# Designing an antibody against a WXG100 family protein

The target is a WXG100 family type VII secretion target from Microbacteriaceae.

Target sequence (residues unprefixed): MAGVIADPKDLRNVRSALDRCQKDIDRALAQVRGTLRSANWRDDRRVKFEKDLESLLGSIARFSKDADELKTYLGRKADELDRFLSN

Starting Fv (heavy chain H: and light chain L:, each numbered sequentially): VH: EVQLVQSGAEVKKPGSSVKVSCKASGGSISSFSVNWVRQAPGQGLEWMGGIYLYVDEINYAQKFQGRVTITADESTSTAYMELSSLRSEDTAVYFCARFKGLLNLNLDIWGQGTMVTVSS VL: QSVLTQPPSASGTPGLRVTISCSGSSSNVGSLGINWYQHLPGTAPKLLIHSNNERPSGVPDRFSGSKSGTSASLAISGLQSEDEADYYCAAVVLLTASQVFGGGTKLTVL

In silico complex, binder last:
């Protein structure tokens, strides 16, 4: 098997897991945002929380960028392996 | 590839409403956030609001809250923006555009734009 | 209050380098990144730069972005006549899942 270290199905499973992780983060952020918008809460602790949340999002955005790049690689590699193995 | 195709130009009278459509192809309308941006003559780009069906979220710019309604229909893969109580300053080109997700808040795919003219 | 200020116009000479500035009104403006959009007359806007300095696939490397503190910059090297367009910076807003656009810069290629 060319690239003997990888199974195309497993590469696609990892891609799918990364996609689900990104979507789960999207859902969690939407829930927090929706709750904050409707909350009767107007003090300095809310301002600090929003700033802390923005800082955390900056760190998570780098993960999401890396995940997008890896998903592209995994899909391409799996397709290449499928063509090789079918021949 | 995802593509966004908008409805055609509209001419409206003051006090009426307009509803612009944005049809997605090459992907599910529910899998990304559809956003609306307008540009009035001689002015810059202005974000109006967005809808992300996957997470059941709709957001509106404060300036348009109360006048804009954004909806989407997954069965037809189409998002809609309705602007009510139109006035002459609402004359603009209205674009739909995509955020890929809430961690990718950049508008990487745009519709072709819809000219809305408000005149008496 | 988040306000992005751009010069209303800029000009450059074909083959040379031009920069377009984007200044935030406070230290928190653009903390989640600055995006840049190109808007050619009669077309839809196009994403040129995201996350301060990242080029999407298909954007030539003569476009580059940078950010220092509350100031961001778009640079265009090897300026070409088709680069004549409006350029917008935008700051990401977490709580509304949105962007605040700068006023735009009309670039003229002389």
């Amino acid at each position: 098997m060319a690239g003997v270290i990888a199974d195309p199905k497993d590469l696609r499973n990892v891609r799918s897991a990364l996609d689900r992780c990104q979507k789960d983060i999207d859902r969690a952020l939407a829930q927090v945002r929706g709750t904050l918008r409707s909350a009767n809460w107007r003090d300095d602790r809310r301002v600090k929380f929003e700033k802390d949340l923005e800082s955390l999002l900056g760190s998570i955005a780098r993960f999401s960028k890396d995940a997008d790049e890896l998903k592209t690689y995994l899909g391409r590699k799996a397709d290449e392996l499928d063509r090789f193995l079918s021949n | 590839e995802v593509q966004l195709v908008q409805s055609g130009a509209e001419v409206k009278k003051p006090g009426s409403s307009v509803k612009v459509s944005c049809k997605a192809s090459g992907g599910s309308i529910s899998s990304f956030s559809v956003n609306w941006v307008r540009q009035a003559p001689g002015q810059g780009l202005e974000w109006m609001g967005g809808i992300y069906l996957y997470v059941d979220e709709i957001n509106y710019a404060q300036k348009f809250q109360g006048r804009v309604t954004i909806t989407a229909d997954e069965s037809t893969s189409t998002a809609y923006m309705e602007l009510s109580s139109l006035r002459s300053e609402d004359t603009a080109v209205y674009f739909c555009a995509r955020f890929k997700g809430l961690l990718n808040l950049n508008l990487d795919i745009w519709g072709q734009g819809t000219m809305v003219t408000v005149s008496s | 209050q988040s306000v992005l200020t751009q010069p209303p116009s800029a000009s450059g000479t074909p083959g040379l380098r031009v920069t377009i500035s984007c200044s935030g009104s406070s230290s928190n403006v653009g903390s989640l990144g600055i995006n840049w959009y190109q808007h050619l007359p009669g077309t839809a806007p196009k994403l040129l730069i995201h996350s301060n300095n990242e080029r999407p696939s298909g954007v030539p490397d003569r476009f580059s972005g940078s950010k220092s503190g509350t100031s961001a910059s778009l640079a265009i090297s090897g300026l070409q006549s088709e680069d004549e367009a409006d350029y917008y910076c935008a700051a990401v807003v977490l709580l509304t899942a949105s962007q605040v656009f700068g006023g735009g810069t009309k670039l003229t290629v002389l």

Every structure and binding change here is a computer prediction, not a measurement.

## Step 1

Problem: What does H:Y52F/L:V93R do to the starting design?

Solution: It brings a predicted gain and becomes the running best. In CDR-H2, H:Phe52 lacks the hydroxyl that bonded to Asp26 and only grazes Arg33. In CDR-L3, L:Arg93 reaches Glu54, which valine did not. A positive charge plausibly suits that acidic neighbour, though neither mutation is tested alone.

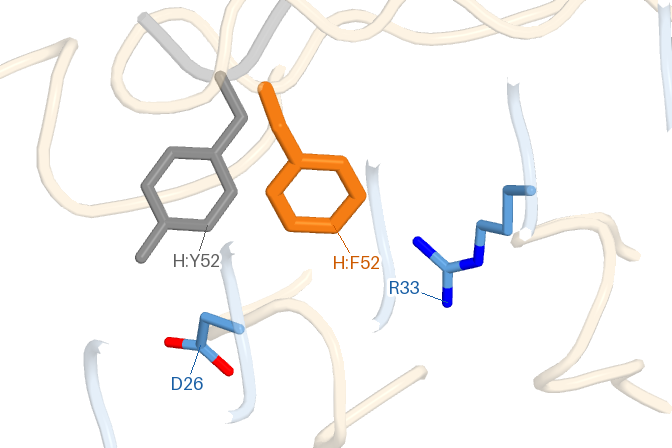
H:Y52F near Asp26 and Arg33, with the old side chain gray, the new one orange and target residues blue. Each close-up shows one of several predicted models, with close polar atoms joined by dashes; some don't hold up in repeat predictions, and the text doesn't count them.

## Step 2

Problem: How does H:N59D/H:L102A/L:S31P/L:L95F fare?

Solution: The predicted loss is large. H:Asp59 turns a hydrogen bond with Arg37 into a salt bridge, but H:Ala102 in CDR-H3 gives up Leu29 and Ala30. L:Pro31 loses serine's hydrogen bonds to the target backbone, while L:Phe95 loses Leu57 and backbone bonds to Arg33 and Glu54. These losses probably outweigh the new charge pair.

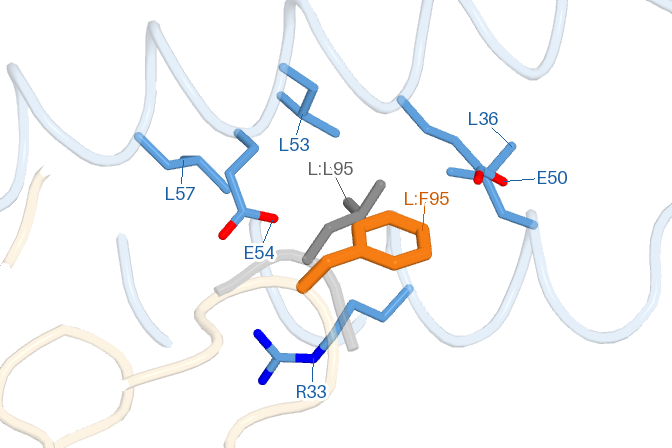
L:L95F among Arg33, Leu36, Glu50, Leu53, Glu54 and Leu57.

## Step 3

Problem: What follows from H:E57I/H:L102Y/L:E54Y?

Solution: A large predicted loss follows, with no reliable placement of the antibody. The mutations remove two salt bridges, H:Glu57 to Arg33 and L:Glu54 (CDR-L2) to Lys65, and put a bulky ring where H:Leu102 lay against the helix. Any of these could be responsible.

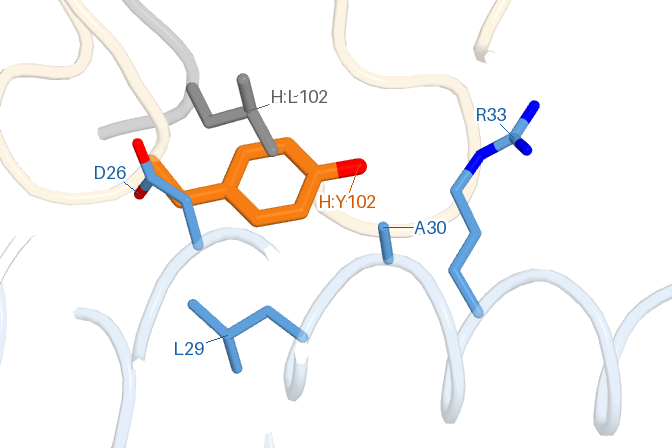
H:L102Y with Asp26, Leu29, Ala30 and Arg33.

## Step 4

Problem: What happens with L:R93N/L:L94H/L:A97S in CDR-L3?

Solution: Predicted binding barely moves, so the running best stays. L:Asn93 lets go of Glu54, while L:His94 adds a hydrogen bond to the Glu50 backbone and L:Ser97 adds one to Arg33. H:Asn59 loses its bond to Arg37, so the polar contacts may simply trade off.

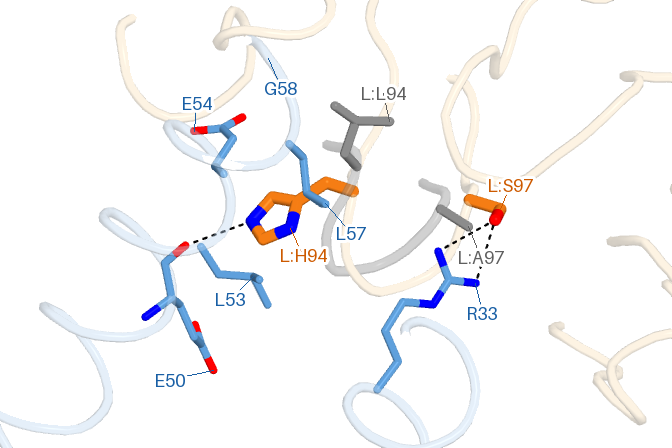
L:L94H/L:A97S near Arg33, Glu50, Leu53, Glu54 and Leu57.

## Step 5

Problem: How does H:E57Q/L:R93E compare with the running best?

Solution: It shows a large predicted loss. Neutral H:Gln57 gives up the Arg33 salt bridge and only brushes Ala30. L:Glu93 loses arginine's contact with Glu54 and may be repelled by it. Both mutations plausibly spoil the charge match.

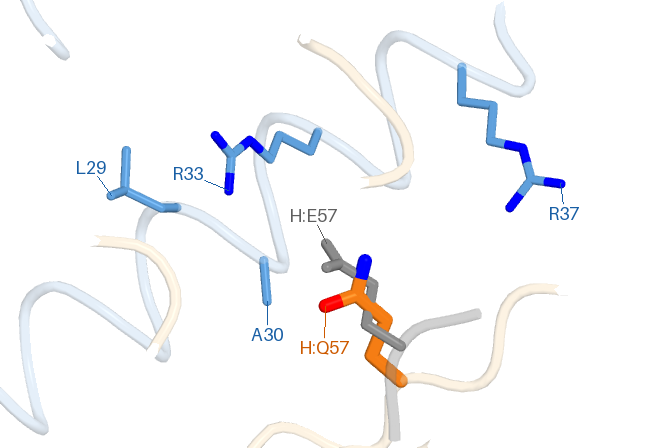
H:E57Q beside Ala30, Arg33 and Arg37.

## Step 6

Problem: What is the effect of H:Y54H/H:N59Q/H:L102E/L:A97Y?

Solution: The result is a predicted loss. H:Glu102 gains a salt bridge and L:Tyr97 a hydrogen bond, both with Arg33, but H:Gln59 drops the Arg37 bond. H:His54, like the tyrosine, merely skims Asp26. Placing glutamate against acidic Asp26 may offset the new bonds.

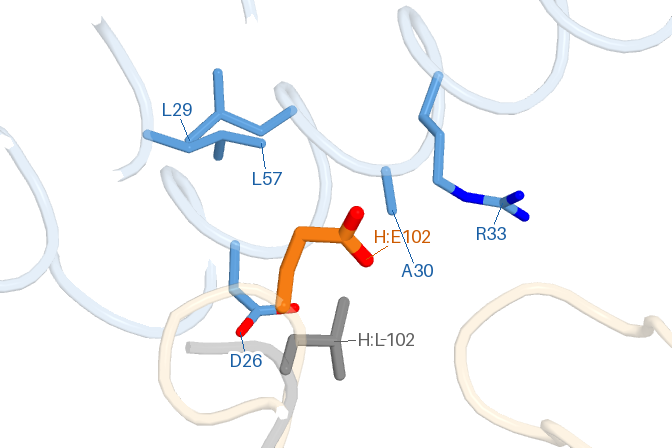
H:L102E with Asp26, Leu29, Ala30 and Arg33.

## Step 7

Problem: Where does H:F32Y/L:S31D/L:G33T/L:L94I lead?

Solution: It yields a predicted gain and a new running best. In CDR-L1, L:Asp31 swaps hydrogen bonds to the target backbone for a salt bridge with Lys51. L:Ile94 keeps leucine's backbone bonds and Leu57 contact, and now also rests against Glu54. H:Tyr32 and L:Thr33 make no lasting target contact, so any effect of theirs is probably indirect.

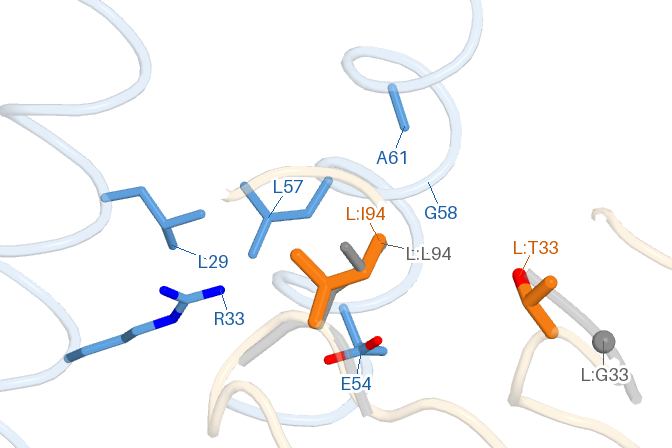
L:L94I/L:G33T near Arg33, Glu54 and Leu57.

## Step 8

Problem: What do the larger side chains of H:G101L/H:L102F/L:L32Y do?

Solution: They give a predicted loss. H:Leu101 reaches Lys23, and L:Tyr32 meets Glu54 as leucine did. H:Phe102 leaves Ala30 and Arg33 for Gln22, Ile25 and Ser64, losing a backbone bond to Arg33. The added bulk may displace CDR-H3.

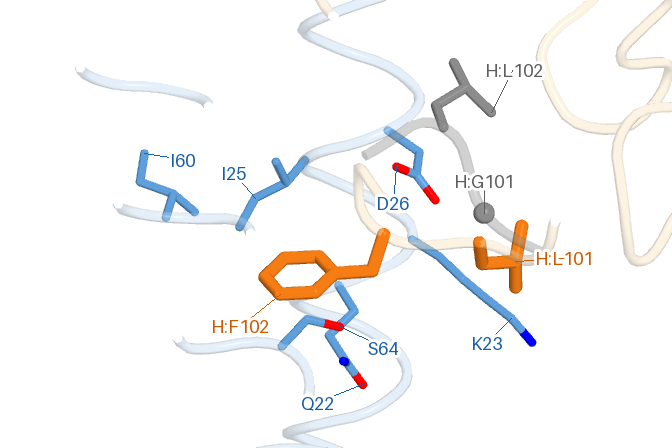
H:L102F/H:G101L near Gln22, Lys23, Ile25, Asp26 and Ser64, with the old binder laid onto the new pose.

## Step 9

Problem: How does H:G101N/L:L95A/L:A97T turn out?

Solution: The predicted loss is large, and the complex cannot be modelled with confidence. H:Gly101 and L:Ala97 had only marginal contacts, whereas L:Leu95 nestled among Leu36, Glu50, Leu53 and Leu57. Alanine probably leaves that largely hydrophobic patch unfilled, though losing glycine could also strain CDR-H3.

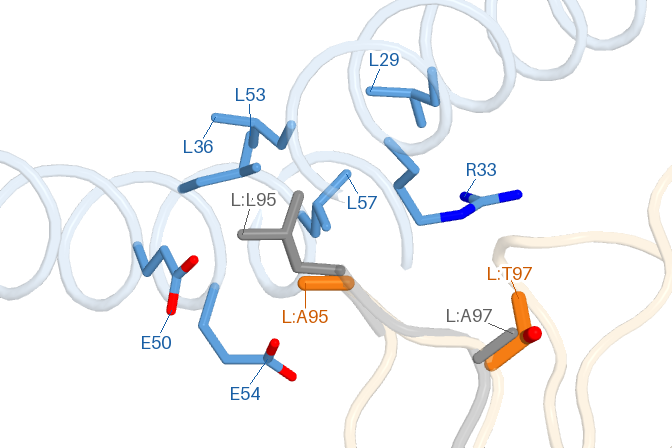
L:L95A/L:A97T with Arg33, Leu36, Glu50, Leu53 and Leu57.

## Step 10

Problem: What comes of H:L103Y/L:D31T/L:R93Y/L:L95S?

Solution: A large predicted loss results. H:Tyr103 keeps leucine's hydrophobic partners and adds Asp26 and Ser64. L:Thr31 drops the Lys51 salt bridge, and L:Tyr93 stays peripheral. L:Ser95 bonds to Glu54 but abandons Leu36, Glu50 and Leu57, again suggesting that this position needs nonpolar volume.

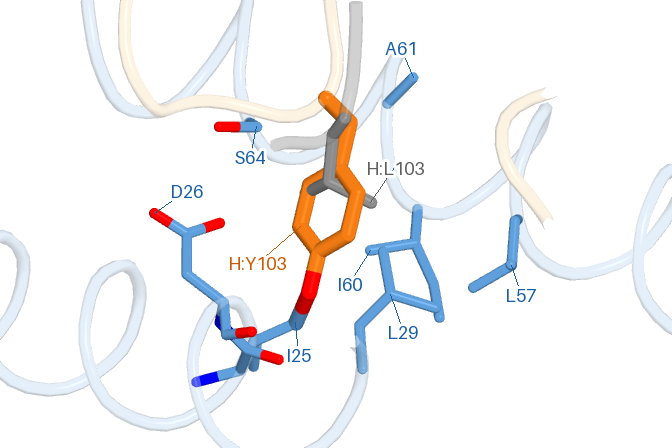
H:L103Y among Ile25, Asp26, Leu29, Ile60, Ala61 and Ser64.

## Step 11

Problem: What does H:V55S/L:I94F change?

Solution: It causes a large predicted loss. H:Ser55 gives up valine's fit against Arg27 and Ala30. L:Phe94 extends to Gly58 and Ala61, while its neighbour L:Leu95 loses Leu36 and Leu57. The ring may lever that leucine out of place.

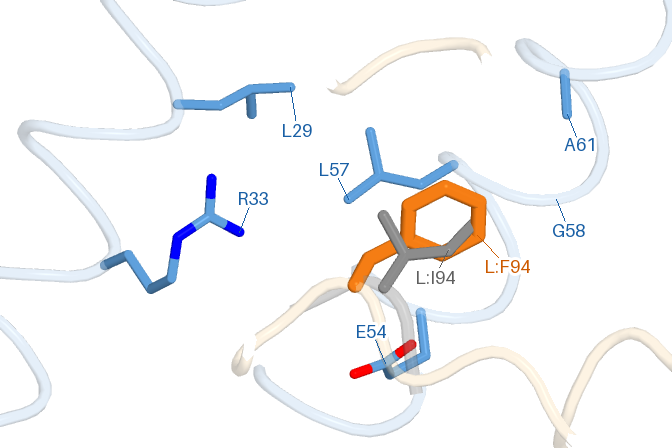
L:I94F near Arg33, Glu54, Leu57, Gly58 and Ala61.

## Step 12

Problem: How does H:F99A/H:L102S/L:I34V perform?

Solution: A predicted gain makes it the running best. H:Ser102 sheds leucine's packing against Ala30 and Arg33, but keeps both backbone bonds and adds a side-chain hydrogen bond to Asp26. A small hydroxyl plausibly suits that carboxylate. H:Ala99 and L:Val34 have no stable target contact, though they may help indirectly.

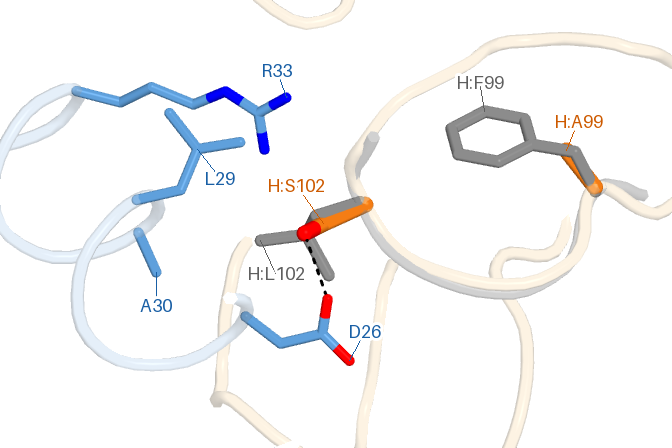
H:L102S/H:F99A with Asp26, Leu29, Ala30 and Arg33.

## Step 13

Problem: What happens with H:Y54F/H:L103F/L:R93L?

Solution: The outcome is a predicted loss. H:Phe54 loses tyrosine's hydrogen bond to Arg27. H:Phe103 touches the same residues as leucine, and L:Leu93, like arginine, scarcely meets Glu54. Such small contact changes do not clearly explain the result.

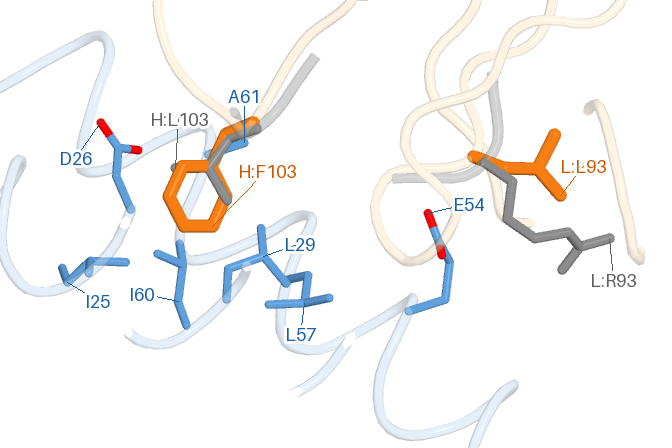
H:L103F/L:R93L near Ile25, Leu29, Glu54, Ile60 and Ala61.

## Step 14

Problem: What is the effect of H:E57D/L:D31N/L:A97T?

Solution: Predicted binding is essentially unchanged, and the running best stands. H:Asp57 keeps the Arg33 salt bridge and adds one to Arg37, while L:Asn31 loses the bridge to Lys51. L:Thr97 leans on Arg33 as alanine did. Either acid seems workable at H:57.

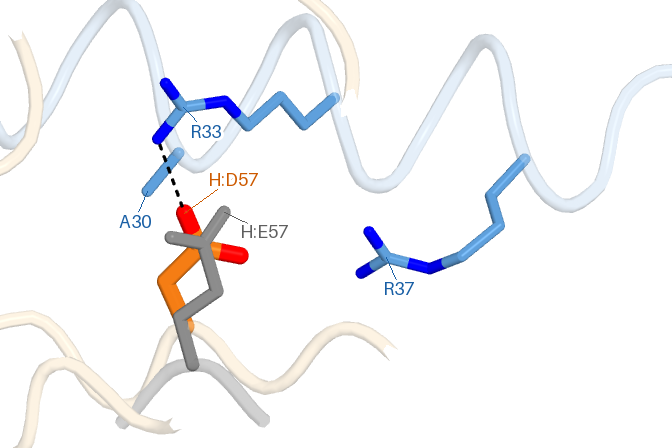
H:E57D beside Ala30, Arg33 and Arg37.

## Step 15

Problem: How does H:Y54L/L:L32Q compare?

Solution: It is predicted to bind about equally well and is not kept. H:Leu54 holds Lys23 but releases Arg27, and L:Gln32 loosens the contact with Glu54. A new salt bridge from L:Arg93 to Glu50 may compensate, or the lost contacts may matter little.

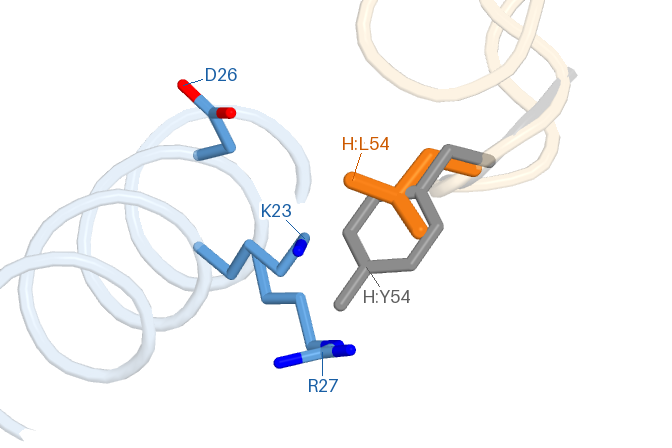
H:Y54L with Lys23, Asp26 and Arg27.

## Step 16

Problem: What does H:Y54G/H:A99F/L:D31A/L:V92A do?

Solution: It makes no clear predicted difference and is not carried forward. H:Gly54 loses Lys23 and Arg27, and L:Ala31 loses the Lys51 salt bridge. H:Phe99 stays off the target and L:Ala92 remains marginal. This suggests that H:Tyr54 and L:Asp31 are dispensable despite their contacts.

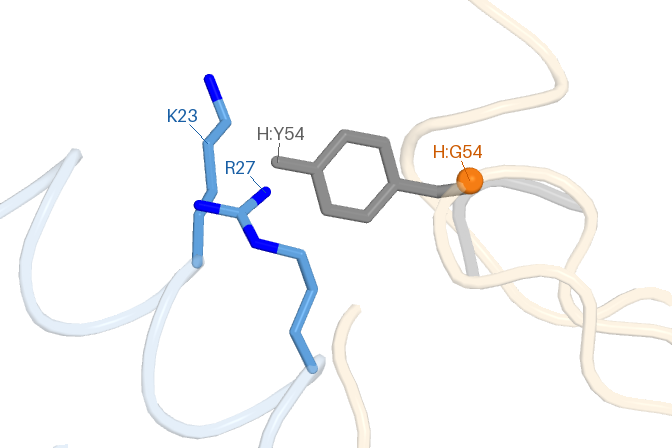
H:Y54G near Lys23 and Arg27.

## What the target wants

The best design comes from step 12 and also carries the mutations of steps 1 and 7, for a large predicted gain over the start.

Final sequence: VH: EVQLVQSGAEVKKPGSSVKVSCKASGGSISSYSVNWVRQAPGQGLEWMGGIFLYVDEINYAQKFQGRVTITADESTSTAYMELSSLRSEDTAVYFCARAKGSLNLNLDIWGQGTMVTVSS VL: QSVLTQPPSASGTPGLRVTISCSGSSSNVGDLTVNWYQHLPGTAPKLLIHSNNERPSGVPDRFSGSKSGTSASLAISGLQSEDEADYYCAAVRILTASQVFGGGTKLTVL

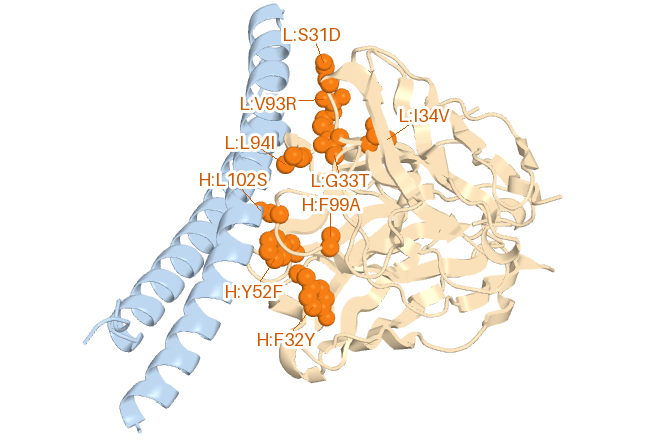
The final complex, with the target pale blue, the binder pale orange and side chains that differ from the start as orange spheres.

Because the mutations come in groups, each position's role is an inference. The predictions favor aliphatic side chains on the target's hydrophobic helical face: L:Leu95 against Leu36, Leu53 and Leu57, L:Ile94 beside it, and H:Leu103 against Ile25, Leu29, Ile60 and Ala61. H:Val55 covers Arg27 and Ala30.

Around this core, they favor an acid at H:57 for Arg33, a small hydrogen-bond donor at H:102 for Asp26, and intact backbone bonds from CDR-L3 to Arg33 and Glu54. The best design also retains H:Asn59 for Arg37 and L:Glu54 for Lys65, while H:54, L:31 and L:97 appear more tolerant.

The mutations to avoid are those seen only alongside predicted losses: removing the charge at H:57, replacing H:Gly101, shrinking H:Val55 or L:Leu95, and putting phenylalanine or tyrosine at H:102, H:103, L:94 or L:95.